Biochemist: The target is an IS200-like transposase from Alcanivoracaceae: MSSKERVLLQGVPHYVVHKTRDGSPIFRTTVDFNYCERQLLELRREYEVEIHAWCLLPGEVHLLITPTGRATEVSRFMKGLSCRTALFFKKIHGEESPWESRFLSTPVQPSQWVLTIMRMIELLPVTRGLVQKINQYAHSSLRMRCEKTQTSWLDDPEEYLRLGQDRDERRLAYRDYLRLGNNPKEVDFIVNAVTRGLVTGSDRFIREVAEKYGERVYGRPRGRPRKKPRQDSDGPPGDDSEE

The starting design is a 64-residue minibinder: NAEKKYIRFILVYTPEEKRPERRKILESKDPEKLRKLFRELQEEGLGDAAFELERYFSLLGIKF

A model of the two together, with the target as the first chain:
């Protein structure tokens, strides 16, 4: 997806991922993590975005964010974060940033997938084997959402608000949701979408987006050759066949 | 208890007016009613709920 134009939708949540080359750590110490966490809050105030969930791993940034201004606020936010963390890394460690050149993104169908992606993001420290229990990891939005004594600046999506009538009820319900654990089929669906720059949603939602933004939102499985010269940049136009 | 929590999260994306009937179907554990619900969820574009219902089938030991 190196030079492919991103699908960005105004007012729609996006799962975004920025990784380092070969997993090289850009966050090595608590100072590095804390700096990035402060930049999330500052950039949230600077750009017209809402942040619903986040997790910082040593070589990865995972976010669920919604552009409330123009859709390109997603790219501006991520560019700002990458630039600030790269400059901090060079200042503190004296090394060139290990960031990959481009972040990955997938627009997320509203009223679908949002809680599932929040859970997936906040469970990453366990699924990647960094901790045994999720409350043992400090560098994600989990504590702000689930700990009664934590102050939260997170932007709660409608799907989260619907879990209960007050904050304590929502917190307890969401903790129950986390305890159910990830569904591997759902994770595979989301990871495939973000990796290929596709839309996370139903075939109907994807078709609606394609009508507005062209056929770039359709993708082919990586295991099949495409008819165009560059198979790793985008997919061919799809048919608008009925479901 | 755990079953009720599962049903809650299968329904989290379901419109409020449809939840009472669908909760009744999920609580019935009737395989034919559950398969019909699965198709309805897919047709309504509630694919995440459909995946969670499929997981519920597996937890109950019921085949599609």
């Amino acid at each position: 997806m190196s030079s492919k134009e991103r699908v960005l939708l105004q007012g729609v949540p996006h799962y975004v991922v920025h990784k380092t080359r070969d997993g090289s750590p850009i966050f090595r110490t608590t100072v590095d993590f804390n700096y990035c966490e402060r930049q999330l809050l500052e950039l949230r105030r600077e750009y017209e975005v809402e942040i619903h969930a986040w997790c910082l791993l040593p070589g990865e940034v995972h976010l669920l964010i919604t552009p409330t201004g123009r859709a390109t606020e997603v790219s501006r936010f991520m560019k700002g974060l990458s630039c600030r963390t790269a400059l901090f890394f060079k200042k503190i460690h004296g090394e060139e940033s290990p960031w990959e050149s481009r972040f990955l993104s997938t627009p997320v169908q509203p009223s679908q997938w949002v809680l599932t992606i929040m859970r997936m993001i906040e469970l990453l420290p366990v699924t990647r084997g960094l901790v045994q229990k999720i409350n043992q990891y400090a560098h994600s939005s989990l504590r702000m959402r689930c700990e009664k004594t934590q102050t939260s600046w997170l932007d709660d999506p409608e799907e989260y608000l619907r879990l209960g009538q007050d904050r304590d009820e929502r917190r307890l319900a969401y903790r129950d949701y986390l305890r159910l654990g990830n569904n591997p089929k759902e994770v595979d669906f989301i990871v495939n979408a973000v990796t290929r720059g596709l839309v996370t949603g139903s075939d109907r939602f994807i078709r609606e987006v394609a009508e507005k933004y062209g056929e770039r939102v359709y993708g082919r499985p990586r295991g099949r050759p495409r008819k165009k010269p560059r198979q790793d940049s985008d997919g061919p136009p799809g048919d608008d066949s009925e479901e | 208890n755990a079953e009720k929590k599962y049903i809650r999260f299968i329904l989290v994306y379901t419109p409020e007016e449809k939840r009472p009937e669908r909760r009744k179907i999920l609580e019935s554990k009737d395989p034919e009613k559950l398969r019909k619900l699965f198709r309805e969820l897919q047709e309504e574009g509630l694919g995440d709920a459909a995946f969670e219902l499929e997981r519920y089938f597996s937890l109950l030991g019921i085949k599609f």

How does it sit?

Structural biologist: All structures and outcomes here are computational predictions, with no experimental measurements behind them. The binder docks mainly through helices 1 and 4. On helix 1, Phe9 rests against the target's Asp176, Tyr177 and Leu180, while Tyr13 lies by Ser111 and Gln112. On helix 4, Phe51 meets target Trp113, and Glu52 and Glu54 form salt bridges with Arg119 and Lys185. Residues numbered above 100 always belong to the target, and the others we discuss belong to the binder.

Biochemist: What happens with proline in place of Asp48?

Structural biologist: It is computed to be favorable, and this candidate becomes the working design. Aspartate hydrogen-bonds to target Gln112 and Thr116 but sits near the negative Glu186. Proline gives up those bonds and nestles against Gln112 and Trp113. Relief of charge repulsion may explain the gain, and proline is often tolerated near the start of a helix.

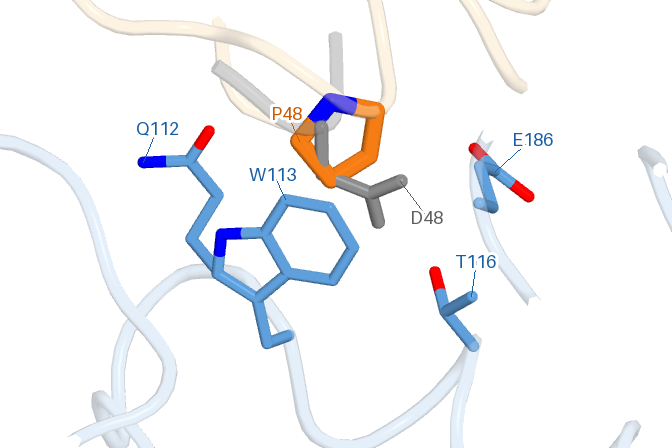
Proline (orange) in place of Asp48 (gray), with target Gln112, Trp113, Thr116 and Glu186 in blue. In every panel, a dashed line is a polar contact in that particular model; the text follows the consensus of the predictions, so the two can differ.

Biochemist: And tyrosine in place of Gly45, with asparagine in place of Phe51?

Structural biologist: That pair is computed to be strongly unfavorable. Tyr45 reaches target Ser202 and Arg204, but the loop's backbone hydrogen bond to Gln112 disappears and the binder shifts. Asn51 trades the ring's packing against Trp113 and Lys185 for a hydrogen bond to Glu186. This candidate alone cannot separate the two effects.

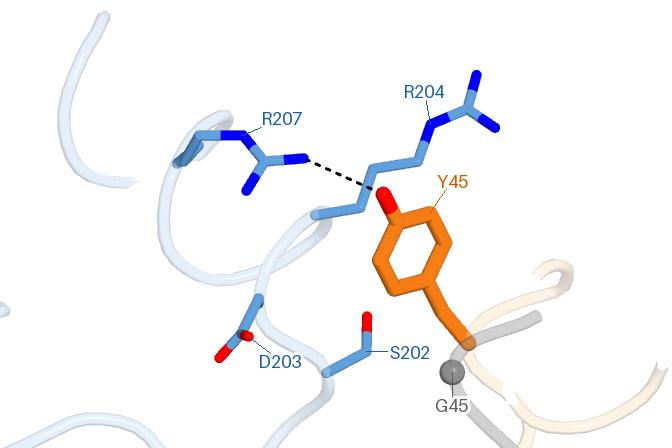
Tyrosine in place of Gly45, with target Ser202 and Arg204.

Biochemist: What about tyrosine in place of Phe9?

Structural biologist: The mutation is computed to be highly unfavorable. Tyrosine keeps the ring's partners and adds hydrogen bonds to the target backbone at Ala173 and Tyr177. However, the binder moves, and its Arg8 loses a bond to the Leu163 backbone. Accommodating a hydroxyl in this largely nonpolar patch may disturb the fit elsewhere.

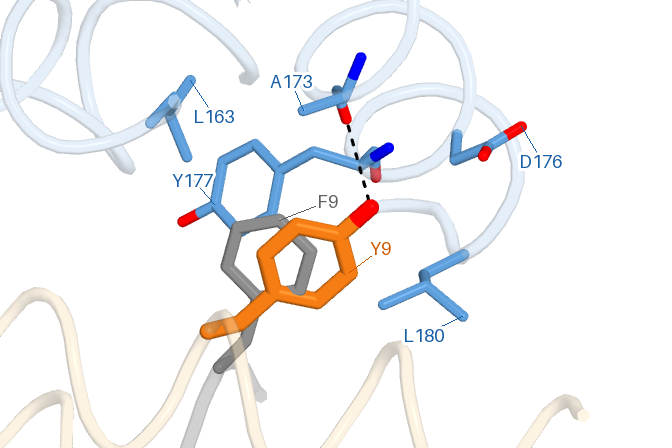
Tyrosine in place of Phe9, among target Leu163, Ala173, Tyr177 and Leu180.

Biochemist: How about threonine in place of Lys5, plus histidine in place of Glu44?

Structural biologist: Together they are computed to be roughly neutral, so neither is kept. Thr5 loses lysine's salt bridge to target Asp176 but still touches that residue and adds Leu180. His44 only grazes Ser202, where glutamate has no steady partner. The pose shifts, and gains and losses may cancel.

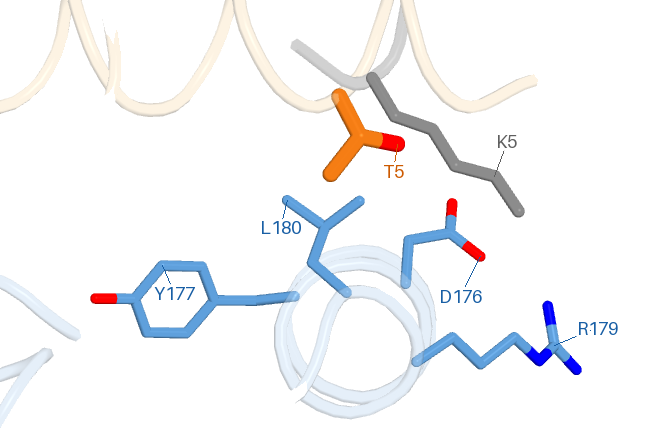
Threonine in place of Lys5, beside target Asp176 and Leu180.

Biochemist: What does asparagine in place of Phe51 do alone?

Structural biologist: It is computed to make little difference, and Phe51 stays. The new hydrogen bond to target Glu186 may offset the lost packing against Trp113 and Lys185. This points to Tyr45, alone or in combination, as the problem in the earlier pair.

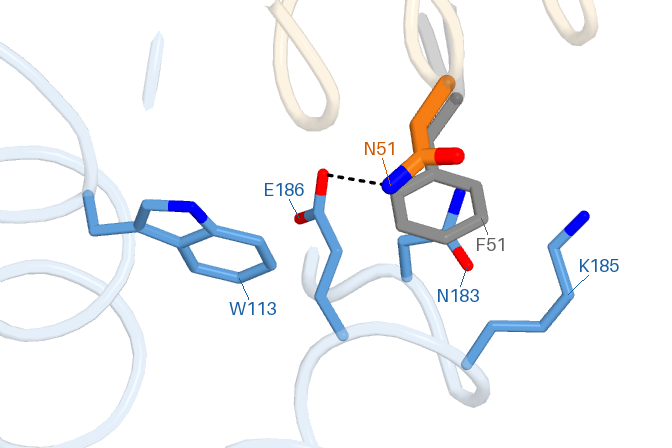
Asparagine in place of Phe51, with target Trp113, Lys185 and Glu186.

Biochemist: And isoleucine in place of Arg55?

Structural biologist: That is computed to be unfavorable. Although arginine sits near the target's positive Arg119, it hydrogen-bonds to the backbone of Leu180, Gly181 and Asn182. Isoleucine's side chain cannot make such bonds and merely brushes Asn183. The bonds seem to be worth more than the repulsion costs.

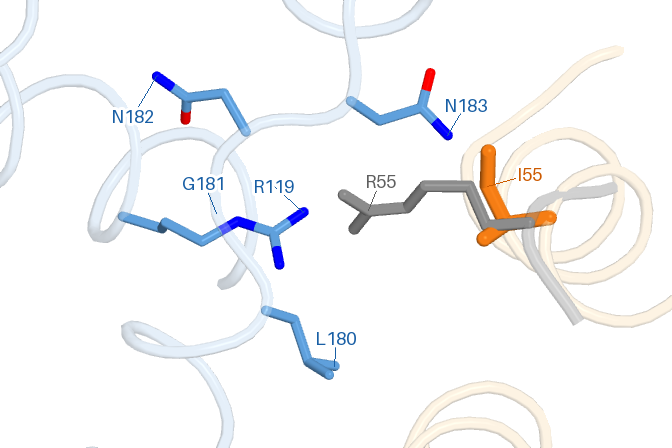
Isoleucine in place of Arg55, with target Arg119 and Leu180 through Asn183.

Biochemist: What about lysine in place of Phe51?

Structural biologist: Lysine is computed to be severely unfavorable. No reliable docking arrangement emerges, so its contacts are unknown. Since asparagine is tolerated, losing the ring is not explanation enough. A positive charge near target Lys185 might be the trouble.

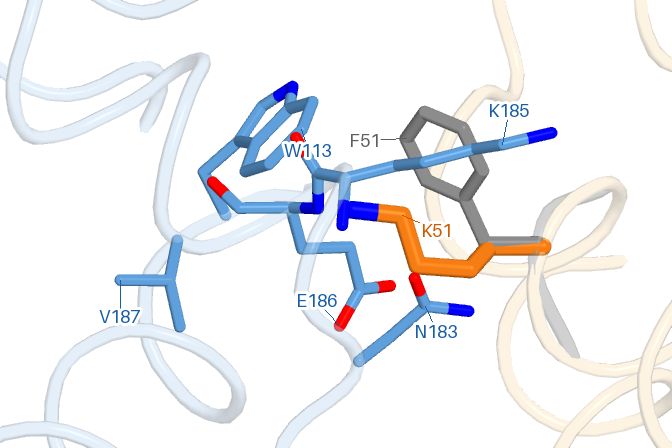
Lysine in place of Phe51, laid onto the working design's pose near target Trp113, Lys185 and Glu186.

Biochemist: Suppose we have threonine in place of Lys5 and phenylalanine in place of Tyr13?

Structural biologist: This candidate is computed to be favorable, and both mutations join Pro48 in the working design. Thr5 again exchanges a salt bridge for contact with target Leu180. Phe13 leaves Ser111 and settles against Leu115, still touching Gln112 and making a backbone hydrogen bond there. A ring without a hydroxyl plausibly suits the nonpolar leucine. Thr5's earlier neutral pairing hints that Phe13 matters more, though neither appears alone.

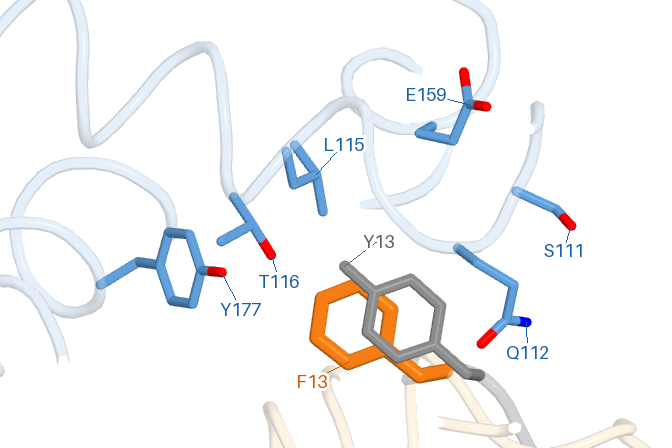
Phenylalanine in place of Tyr13, with target Ser111, Gln112, Leu115 and Tyr177.

Biochemist: How do tyrosine in place of Leu46 and tryptophan in place of Glu54 fare?

Structural biologist: They are computed to be very unfavorable. Tyr46 makes fuller contact with target Gln112 than leucine does, but binder Phe13 loses its backbone bond there. Trp54 gives up the Lys185 salt bridge and leans on Pro236. Either loss could contribute.

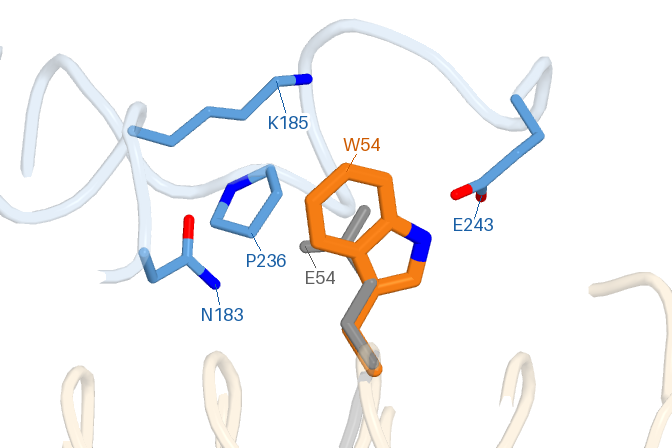
Tryptophan in place of Glu54, with target Lys185 and Pro236.

Biochemist: And methionine in place of Phe57, with proline in place of Phe64?

Structural biologist: The combination is computed to be favorable, so the working design takes both. Neither position has a steady target contact before or after. Binder Phe13 gains packing against target Tyr177, which suggests an indirect effect, but the contacts do not really explain the result.

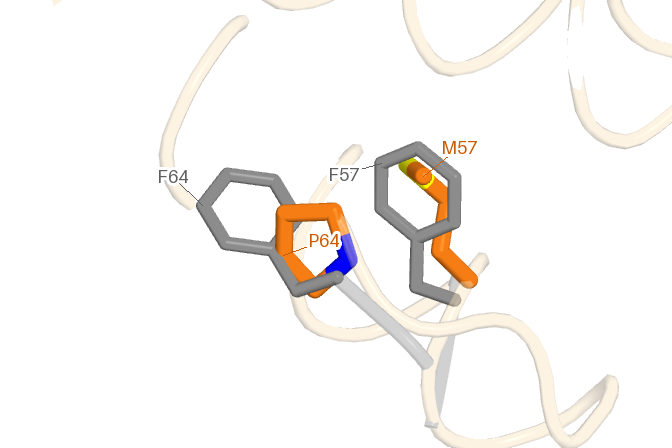
Methionine in place of Phe57 and proline in place of Phe64, with no target residue close enough to draw.

Biochemist: What about isoleucine in place of Gly47 and aspartate in place of Glu52?

Structural biologist: These are computed to be unfavorable by a wide margin. Ile47, like glycine, only skims the target. The shorter Asp52 loses the salt bridge to Arg119 yet remains near the negative Glu186, perhaps keeping the repulsion without the reward. The binder also shifts, parting Phe13 from Tyr177, and either mutation could be responsible.

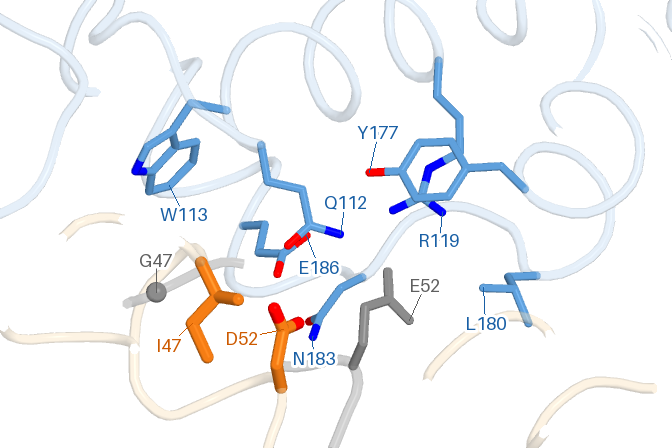
Aspartate in place of Glu52 and isoleucine in place of Gly47, with target Gln112, Arg119 and Glu186.

Biochemist: Then serine in place of Arg8, with valine in place of Gly47?

Structural biologist: This pair is computed to be unfavorable. Valine gains packing against target Trp113, but serine loses arginine's bond to the Leu163 backbone and its contact with Ala173, presumably for lack of reach. Phe13 again leaves Tyr177. The cost cannot be assigned to one mutation.

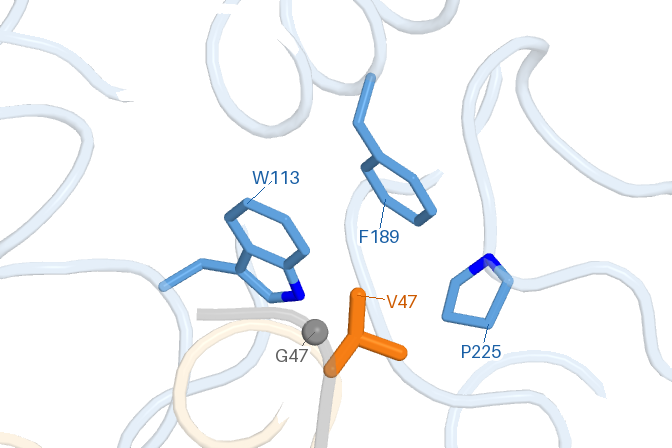
Valine in place of Gly47, with target Trp113, Phe189 and Pro225.

Biochemist: And isoleucine in place of Gly47, alongside arginine in place of Phe51?

Structural biologist: That too is computed to be unfavorable. Ile47 lies against target Trp113, while Arg51 loses that contact and brings positive charge close to Lys185. Binder Arg55 also loses its bond to Asn182. Repulsion would fit the lysine result, although added bulk at position 47 may contribute.

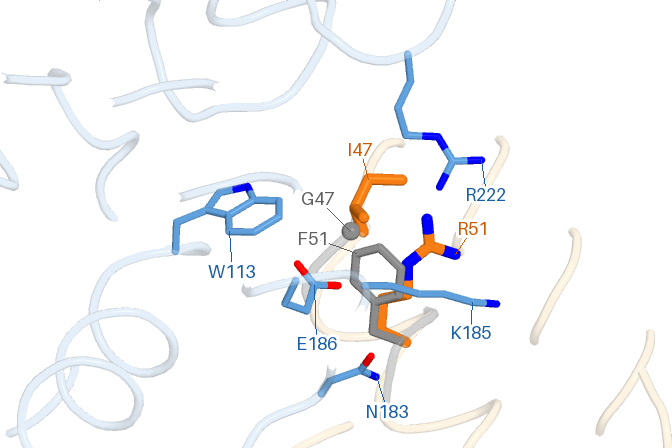
Arginine in place of Phe51 and isoleucine in place of Gly47, with target Trp113, Lys185 and Glu186.

Biochemist: What comes of tyrosine in place of Pro48 and isoleucine in place of Arg55?

Structural biologist: The result is computed to be strongly unfavorable. Tyr48 keeps proline's partners, adds target Thr116 and hydrogen-bonds to Tyr177, but the binder moves and Phe13 loses Tyr177. Ile55 again forfeits the bonds to the target backbone. It is costly alone in an earlier candidate, so tyrosine's share is uncertain.

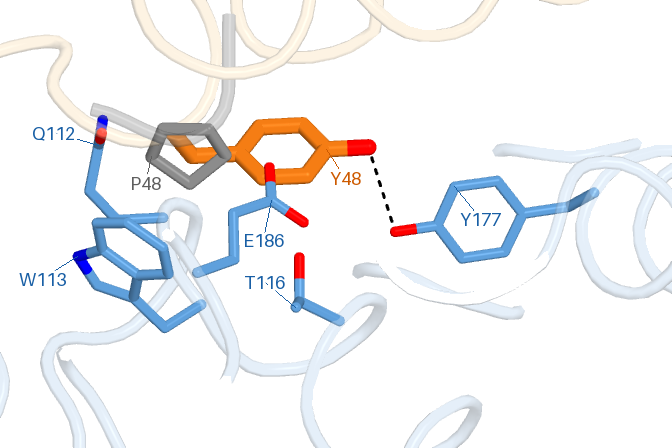
Tyrosine in place of Pro48, with target Gln112, Trp113, Thr116 and Tyr177.

Biochemist: How about lysine in place of Ala2 and aspartate in place of Glu54?

Structural biologist: They are computed to be about neutral, leaving the working design unchanged. Position 2 hardly reaches target Leu180 either way. Asp54 keeps only a glancing contact with Lys185, suggesting that this salt bridge is dispensable.

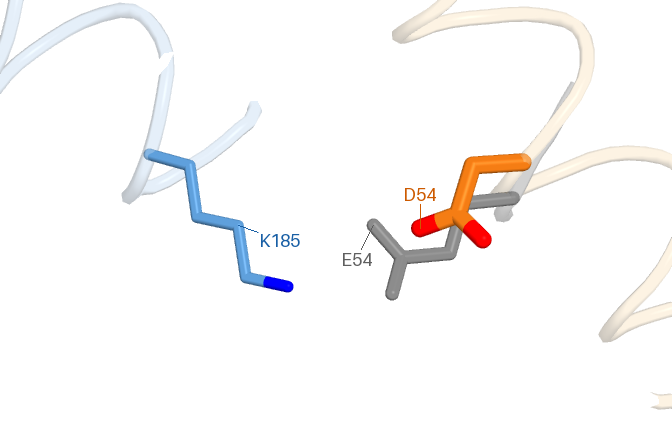
Aspartate in place of Glu54, beside target Lys185.

Biochemist: And tyrosine in place of Phe13, with leucine in place of Phe51?

Structural biologist: This candidate is computed to be unfavorable. Tyr13 hydrogen-bonds to target Thr116 but abandons Leu115 and Tyr177. Leu51 keeps Lys185 and Glu186 while losing Trp113, and binder Arg55 loses its Asn182 bond. That fits a preference for phenylalanine at position 13, without isolating it.

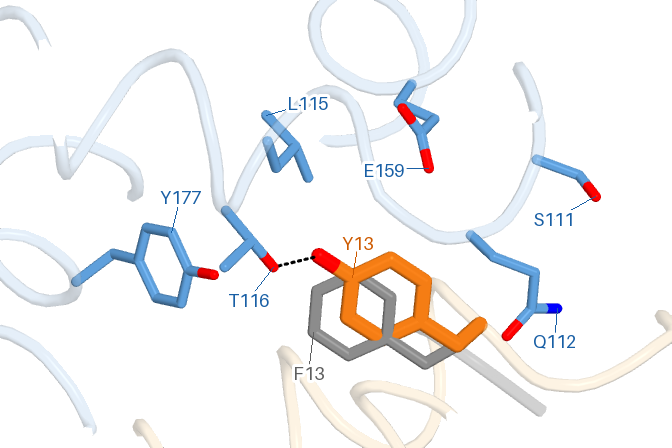
Tyrosine in place of Phe13, with target Gln112, Leu115, Thr116 and Tyr177.

Biochemist: Which design comes out best overall?

Structural biologist: The working design with Thr5, Phe13, Pro48, Met57 and Pro64, which is computed to be far more favorable than the start and has a confidently predicted interface.

Its sequence is: NAEKTYIRFILVFTPEEKRPERRKILESKDPEKLRKLFRELQEEGLGPAAFELERYMSLLGIKP

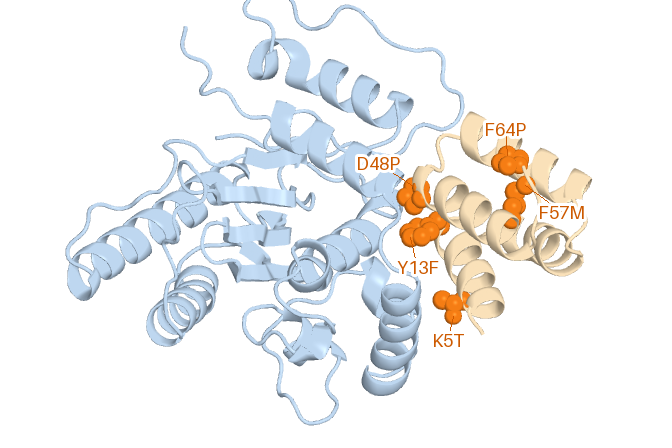
The whole final complex, with the target pale blue, the binder pale orange and side chains that differ from the start as orange spheres.

Biochemist: So what does this target want from a binder?

Structural biologist: On helix 1, the predictions favor nonpolar rings: Phe9 against target Leu163, Ala173 and Tyr177, and Phe13 against Gln112, Leu115 and Tyr177, with the long Arg8 reaching the Leu163 backbone. On helix 4, they favor proline over aspartate at position 48, beside Trp113, and Arg55 donating hydrogen bonds to the backbone from Leu180 to Asn182. Position 51 accepts phenylalanine or asparagine, and Glu52's salt bridge to Arg119 may matter more than Glu54's to Lys185. Met57 and Pro64 help as a pair, without steady target contacts.

The predictions argue against tyrosine at position 9, positive charge at 51 and isoleucine at 55. More tentatively, since the evidence comes from paired mutations, they favor keeping glycine at 45 and 47 and avoiding shorter side chains at 8 and 52.